Designing a minibinder against Elongin-B

The target was Elongin-B: NTSQDVFLMIRRHKTTIFTDAKESSTVYELKRIVEGILKRPPEEQRLYKDDQLLEDTKTLGDCGFTSQTARPQAPATVGLALRTA

The starting binder was: GREIEILFGKKIVLINPEDKVVTAYISISKGKEKRIKKNYEVIKEILKKEYGAEKVILFVKSQ

Here is the predicted structure of the unmutated complex.
Amino acid sequence: NTSQDVFLMIRRHKTTIFTDAKESSTVYELKRIVEGILKRPPEEQRLYKDDQLLEDTKTLGDCGFTSQTARPQAPATVGLALRTA
Amino acid sequence: GREIEILFGKKIVLINPEDKVVTAYISISKGKEKRIKKNYEVIKEILKKEYGAEKVILFVKSQ
């Protein structure tokens, strides 16, 4: 695996998840990480870069998260909203 | 793992040894989230060394 790592802060209300992920991983895979922590399935999650809703099938790199801009010392922010019934 | 508790308050650590992933649940006072961000790399390195982990996830909840 030659994909570079991106370092992220996934933020909702008073919570922040700091994690790394491969630039080649998908938004859906990131939602699976969130599911393991918050116990909410990907279907209930919306992830955002700035105000742009991220599509499940896009890679993090396609969404603009790169190893040069999402660094360990300066992680990029991913917004998280939860949709419930 | 008292270094994190002294610097950032109480934490609860869940370890998945099969995946070499450590998830640290950190509860902090309101307004101290920036200290975690500023020290993220140091916290990650401490936890990697302490638990032999290859990946560290921090779950930070502000009161």

Every structure and outcome here came from computational prediction and assessment of the interface, and none was measured.

1. I36M+Y40F+I57W was predicted to be highly unfavorable for binding Elongin-B. In the baseline, our best design so far, binder Ile36 and Tyr40 lay against target Phe18, while binder Ile57 touched target Thr19 and Ile37. The variant could not be placed reliably on the target. Tryptophan may have been too bulky at 57, but the three edits could not be separated, and we kept the starting design.

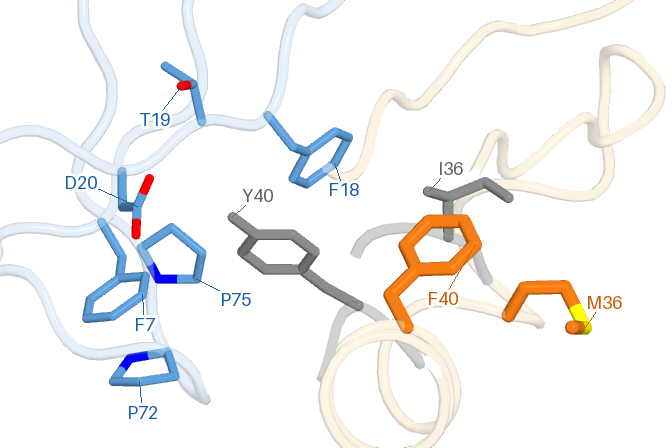
Y40F and I36M are laid onto the earlier pose near target Phe18 and Pro75, with old side chains gray, new ones orange and target residues blue. Throughout, dashed lines are the polar contacts of just the one model drawn; the description keeps to bonds found in a majority of the models.

2. The F59R+K61L variant, set against the baseline, was a far weaker predicted binder. Binder Phe59, on the third strand, had nestled among target Thr15, Ile17, Ile37 and Leu38. Arg59 found no lasting contact, and the binder docked differently, with Leu61 on target Ile37 where Lys61 had met Thr15. A charged side chain probably suited this largely nonpolar patch poorly.

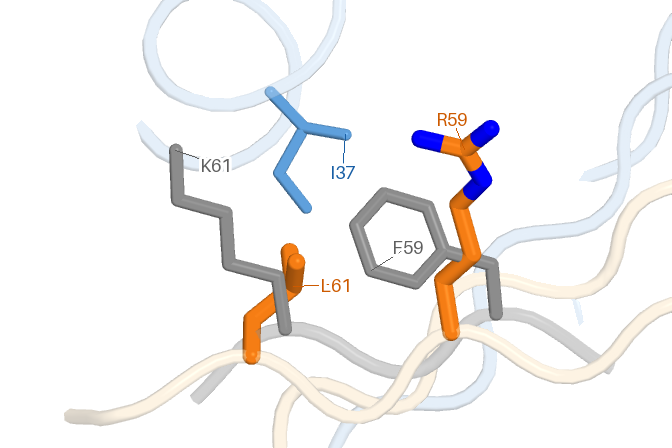
F59R and K61L are shown near target Ile37, with the old binder laid onto the new pose.

3. Carrying L14S+G31E+Y40F, the binder formed a stronger modelled interaction and became the baseline. Binder positions 14 and 31 stayed off the interface. On the second helix, Phe40 kept target Phe18 and traded Pro75 for Phe7 and Thr19. Binder Lys44 gained a salt bridge to target Asp20, and binder Lys55 a hydrogen bond to target Thr19, which binder Ile57 stopped touching. Losing the hydroxyl may have let the ring settle among the target's aromatics, though the other edits could have contributed.

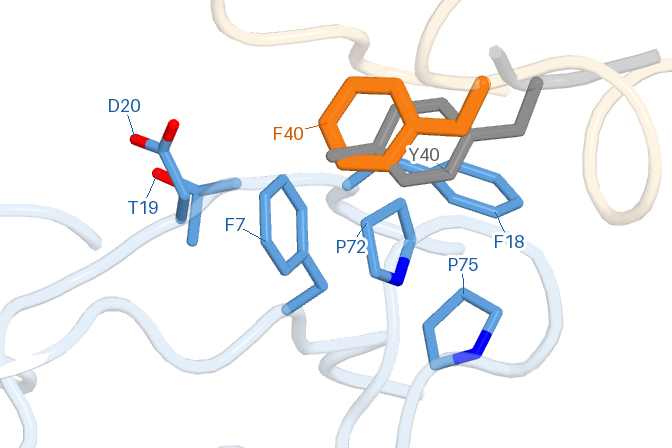
Y40F is shown with target Phe7, Phe18, Thr19 and Pro75.

4. K37Y+F40I was computed to be unfavorable. Binder Lys37 had stretched across target Met9, Phe18 and Pro75; Tyr37 kept Phe18 and hydrogen-bonded to target Thr16. The smaller binder Ile40 reached only Phe18. Binder Glu33 also lost its salt bridge to target Arg11 and its hydrogen bond to Thr16, and binder Ile36 left Phe18. The helix's losses apparently outweighed some new packing by the third strand.

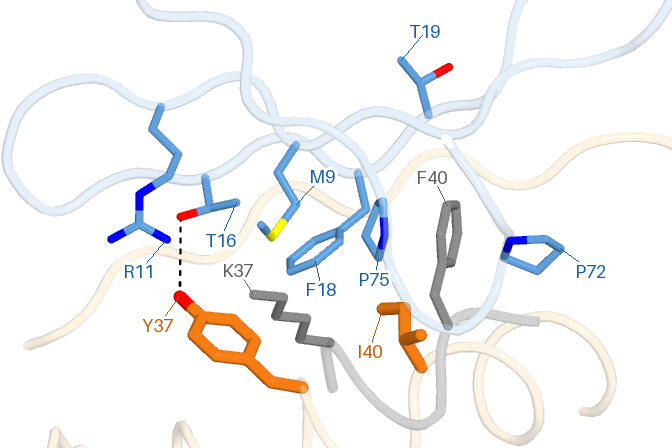
K37Y and F40I are shown with target Met9, Thr16, Phe18 and Pro75.

5. Against the baseline, V13N+F59R was expected to bind far more weakly. Binder position 13 made no steady contact in either form. In an altered pose, binder Arg59 touched target Ile37 and hydrogen-bonded to the backbone of Gly36, but lay near the like charge of target Lys39. That seemed a poor exchange for the phenyl ring's nonpolar packing.

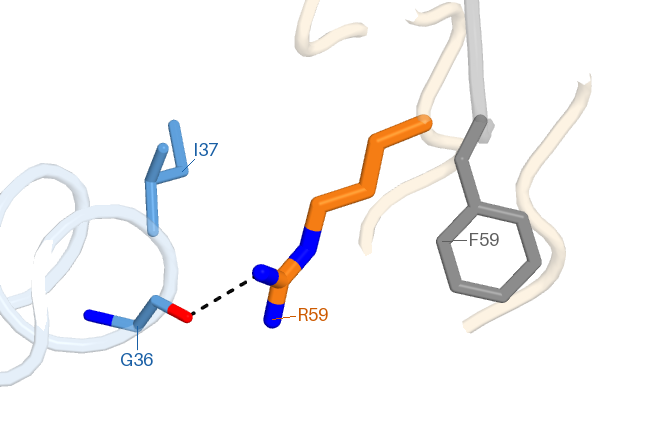
F59R is shown with target Gly36 and Ile37, the old binder laid onto the new pose.

6. With E31G+F59R, the predicted interaction fell far below the baseline's, and no trustworthy pose emerged. Glycine can loosen a helix, but the starting design had docked with Gly31, away from the interface. The loss of binder Phe59 was therefore the likelier cause.

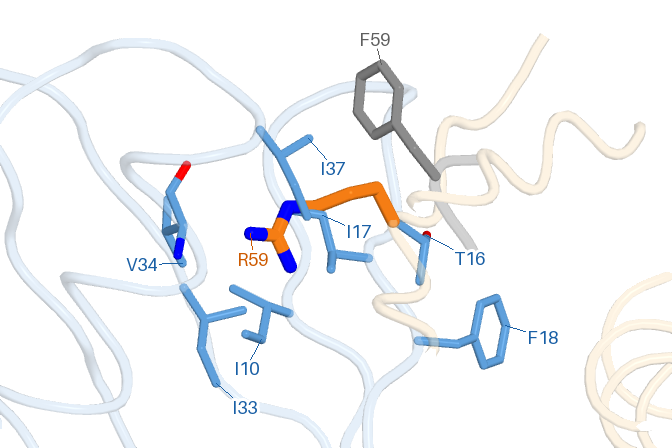
F59R is laid onto the earlier pose near target Ile17, Ile33 and Ile37.

7. V21L+E41N came out as favorable in the prediction, and we carried both edits forward. Binder position 21, on the second strand, had no steady target contact before or after. Binder Asn41 rested on target Pro72, just as Glu41 had. The contacts did not explain the gain.

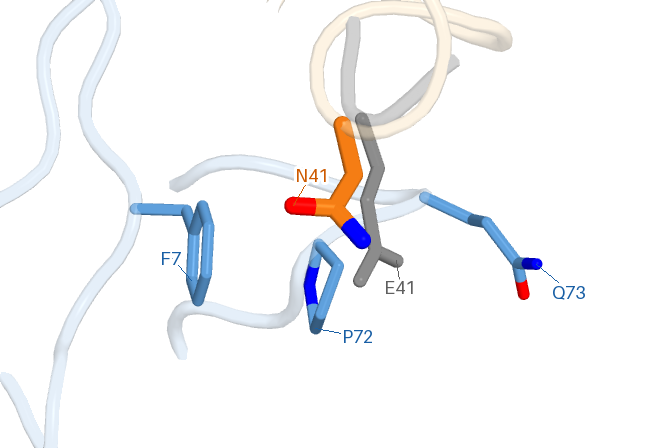
E41N is shown with target Phe7, Pro72 and Gln73.

8. The P17V+N41E variant was a roughly equivalent binder in the model, so the baseline stood. Binder loop position 17 remained off the interface, and the restored Glu41 still touched target Pro72. That contact seemed indifferent to charge, which cautioned against crediting the previous gain to Asn41 alone.

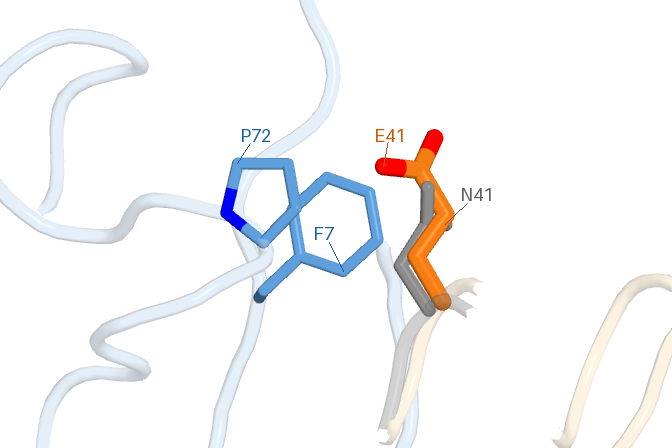
N41E is shown with target Phe7 and Pro72.

9. Bearing E33R+K55A, the binder had a much weaker computed interaction and no dependable pose. Binder Glu33 had paired with target Arg11 and hydrogen-bonded to Thr16. Binder Lys55 had hydrogen-bonded to target Thr19 and held Asp20 through both its backbone and its charge. Arginine would face a like charge and alanine could make none of those bonds, so either edit might have done the damage.

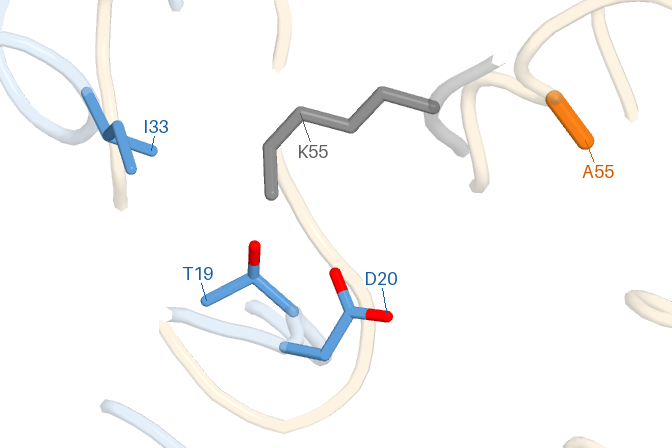
K55A is laid onto the earlier pose near target Thr19, Asp20 and Ile33.

10. I36L+F40T was unfavorable for predicted binding. Binder Leu36 preserved the contact with target Phe18, but binder Thr40 touched only Phe18, giving up Phe7 and Thr19. Although binder Ile57 regained Thr19, the hydrogen bonds from binder Glu33 to target Thr16 and binder Lys55 to target Thr19 disappeared, as did the bridge from binder Lys44 to target Asp20. Like isoleucine, threonine was probably too small to replace the ring.

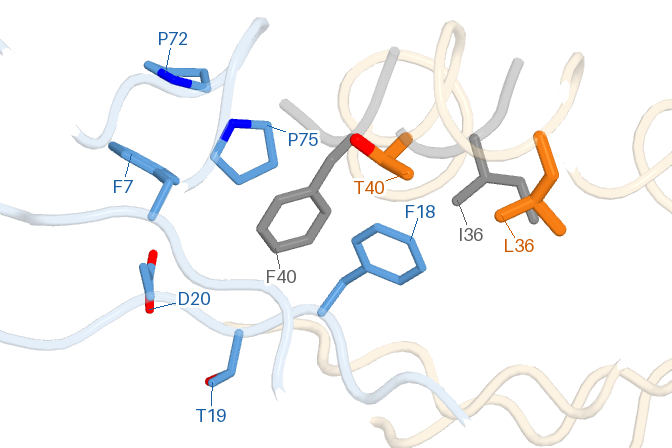
F40T and I36L are shown with target Phe7, Phe18, Thr19 and Asp20.

11. Compared with the baseline, F59M+V60E was a far weaker predicted binder and could not be docked with confidence. Binder Val60 had paired backbone to backbone with target Thr16 while its side chain met Phe18. Glutamate favors strands less and would bring a charge to that ring. Methionine kept binder position 59 nonpolar, but whether it could replace phenylalanine remained unresolved.

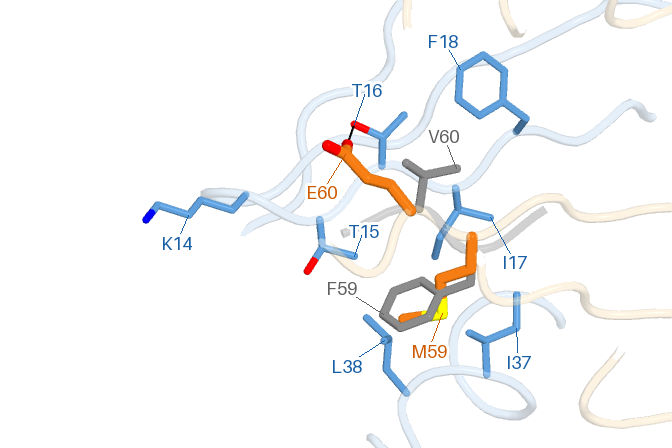
F59M and V60E are shown with target Thr16, Ile17, Phe18, Ile37 and Leu38.

12. Carrying K10V+I12K, the binder made a stronger predicted interaction, and this variant became the baseline. Neither binder position 10, in a loop, nor 12, on the first strand, held a steady target contact before or after. Any effect was presumably indirect, perhaps through the binder's own fold.

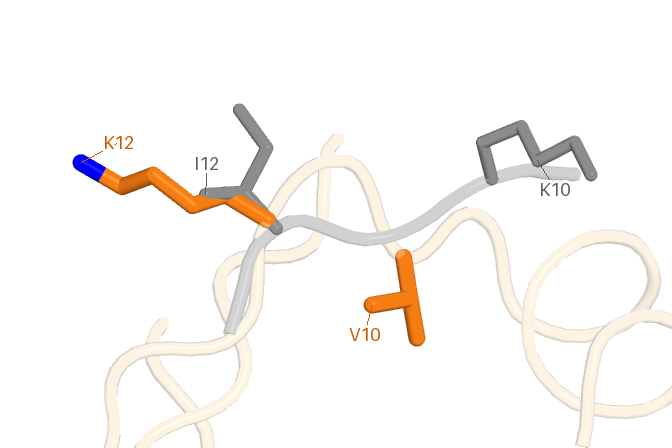
K10V and I12K are shown with the old binder laid onto the new pose and no target residue close enough to draw.

13. K34E+K61L had essentially no computed effect and was not kept. Binder position 34 stayed clear of the target despite its reversed charge, and binder Leu61 touched target Lys14 where Lys61 had touched Thr15. Leucine's apparent tolerance here pointed to Arg59 as the main problem in the second variant.

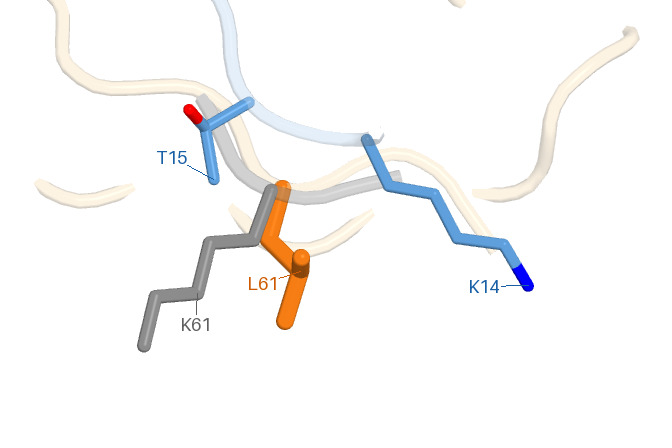
K61L is shown with target Lys14 and Thr15.

14. The F59R+S62A variant was modelled as a much weaker binder than the baseline. The pose shifted and binder Arg59 had no stable partner. Binder Ala62 lacked the backbone hydrogen bond that Ser62 had made with target Lys14, and binder Lys61 left target Thr15. Since alanine can make the same backbone bond, this end of the strand probably came loose through the loss of Phe59.

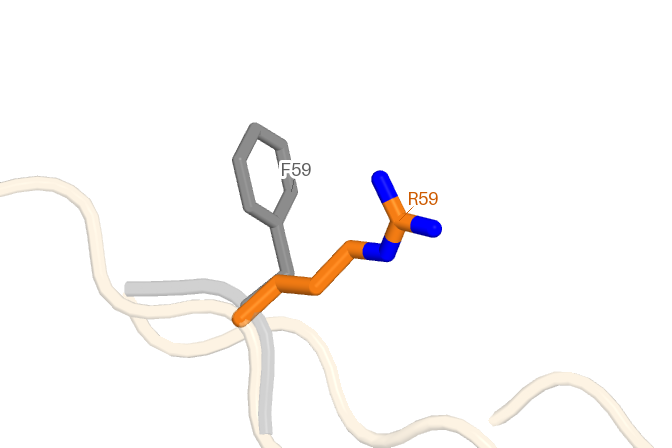
F59R is shown with the old binder laid onto the new pose and no target residue near enough to draw.

15. With I36D+I57A+L58F, the expected interaction was far weaker, and no reliable pose was found. Binder Ile36 and Leu58 had both leaned on target Phe18, with Leu58 also pairing with its backbone, while binder Ile57 covered target Ile37. Added charge at 36, lost bulk at 57 or crowding at 58 could each have been responsible.

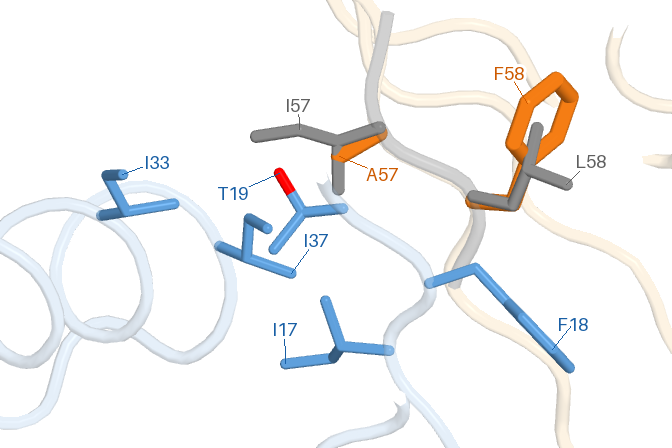
L58F and I57A are shown with target Ile17, Phe18, Thr19 and Ile37.

16. I36Y+K37W+F40Y was strongly unfavorable in the prediction. Binder Tyr36 lost target Phe18, and binder Trp37 kept it but exchanged Met9 and Pro75 for Arg11. Binder Tyr40 also kept Phe18, but left target Phe7 and Thr19 for Pro72 and Pro75, hydrogen-bonding to the Pro72 backbone. Binder Glu33, Asn41 and Lys44 lost their links to target Thr16, Pro72 and Asp20, respectively. The larger side chains together may have overcrowded this face of the helix.

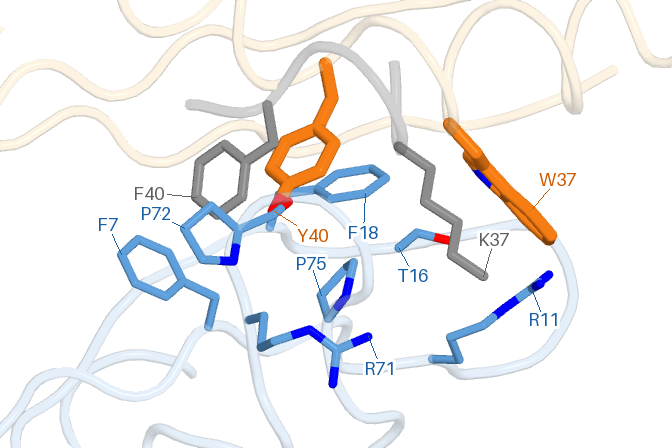
F40Y and K37W are shown with target Phe7, Arg11, Phe18, Pro72 and Pro75.

The best design overall was the twelfth variant, carrying K10V+I12K+L14S+V21L+G31E+Y40F+E41N. It had a confidently modelled interface and was predicted to bind far better than the start.

Its sequence was: GREIEILFGVKKVSINPEDKLVTAYISISKEKEKRIKKNFNVIKEILKKEYGAEKVILFVKSQ

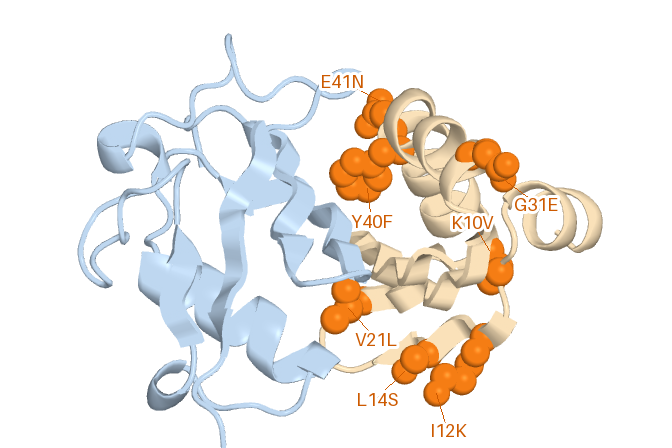
The final complex is shown with the target pale blue, the binder pale orange and side chains that differ from the start as orange spheres.

So what did Elongin-B want? The predictions favored a binder strand that paired with the target's own, with Leu58, Val60 and Ser62 bonded to the backbone of target Phe18, Thr16 and Lys14. On one face, binder Phe59 covered the patch around target Ile17, Ile37 and Leu38, with binder Ile57 and Thr23 also meeting Ile37. On the other, binder Ile36, Phe40, Leu58 and Val60 and the long chain of Lys37 surrounded target Phe18. Around this nonpolar core, the predictions favored complementary charges: binder Glu33 for target Arg11, and binder Lys44 and Lys55 for target Asp20.

Binder positions 41 and 61 appeared tolerant, and changes away from the interface sometimes helped. The predictions argued against arginine at binder position 59, small side chains at 40, and added charge or bulk around target Phe18. Because the edits always came in groups, these preferences remained inferences, best supported for phenylalanine at 59 and 40.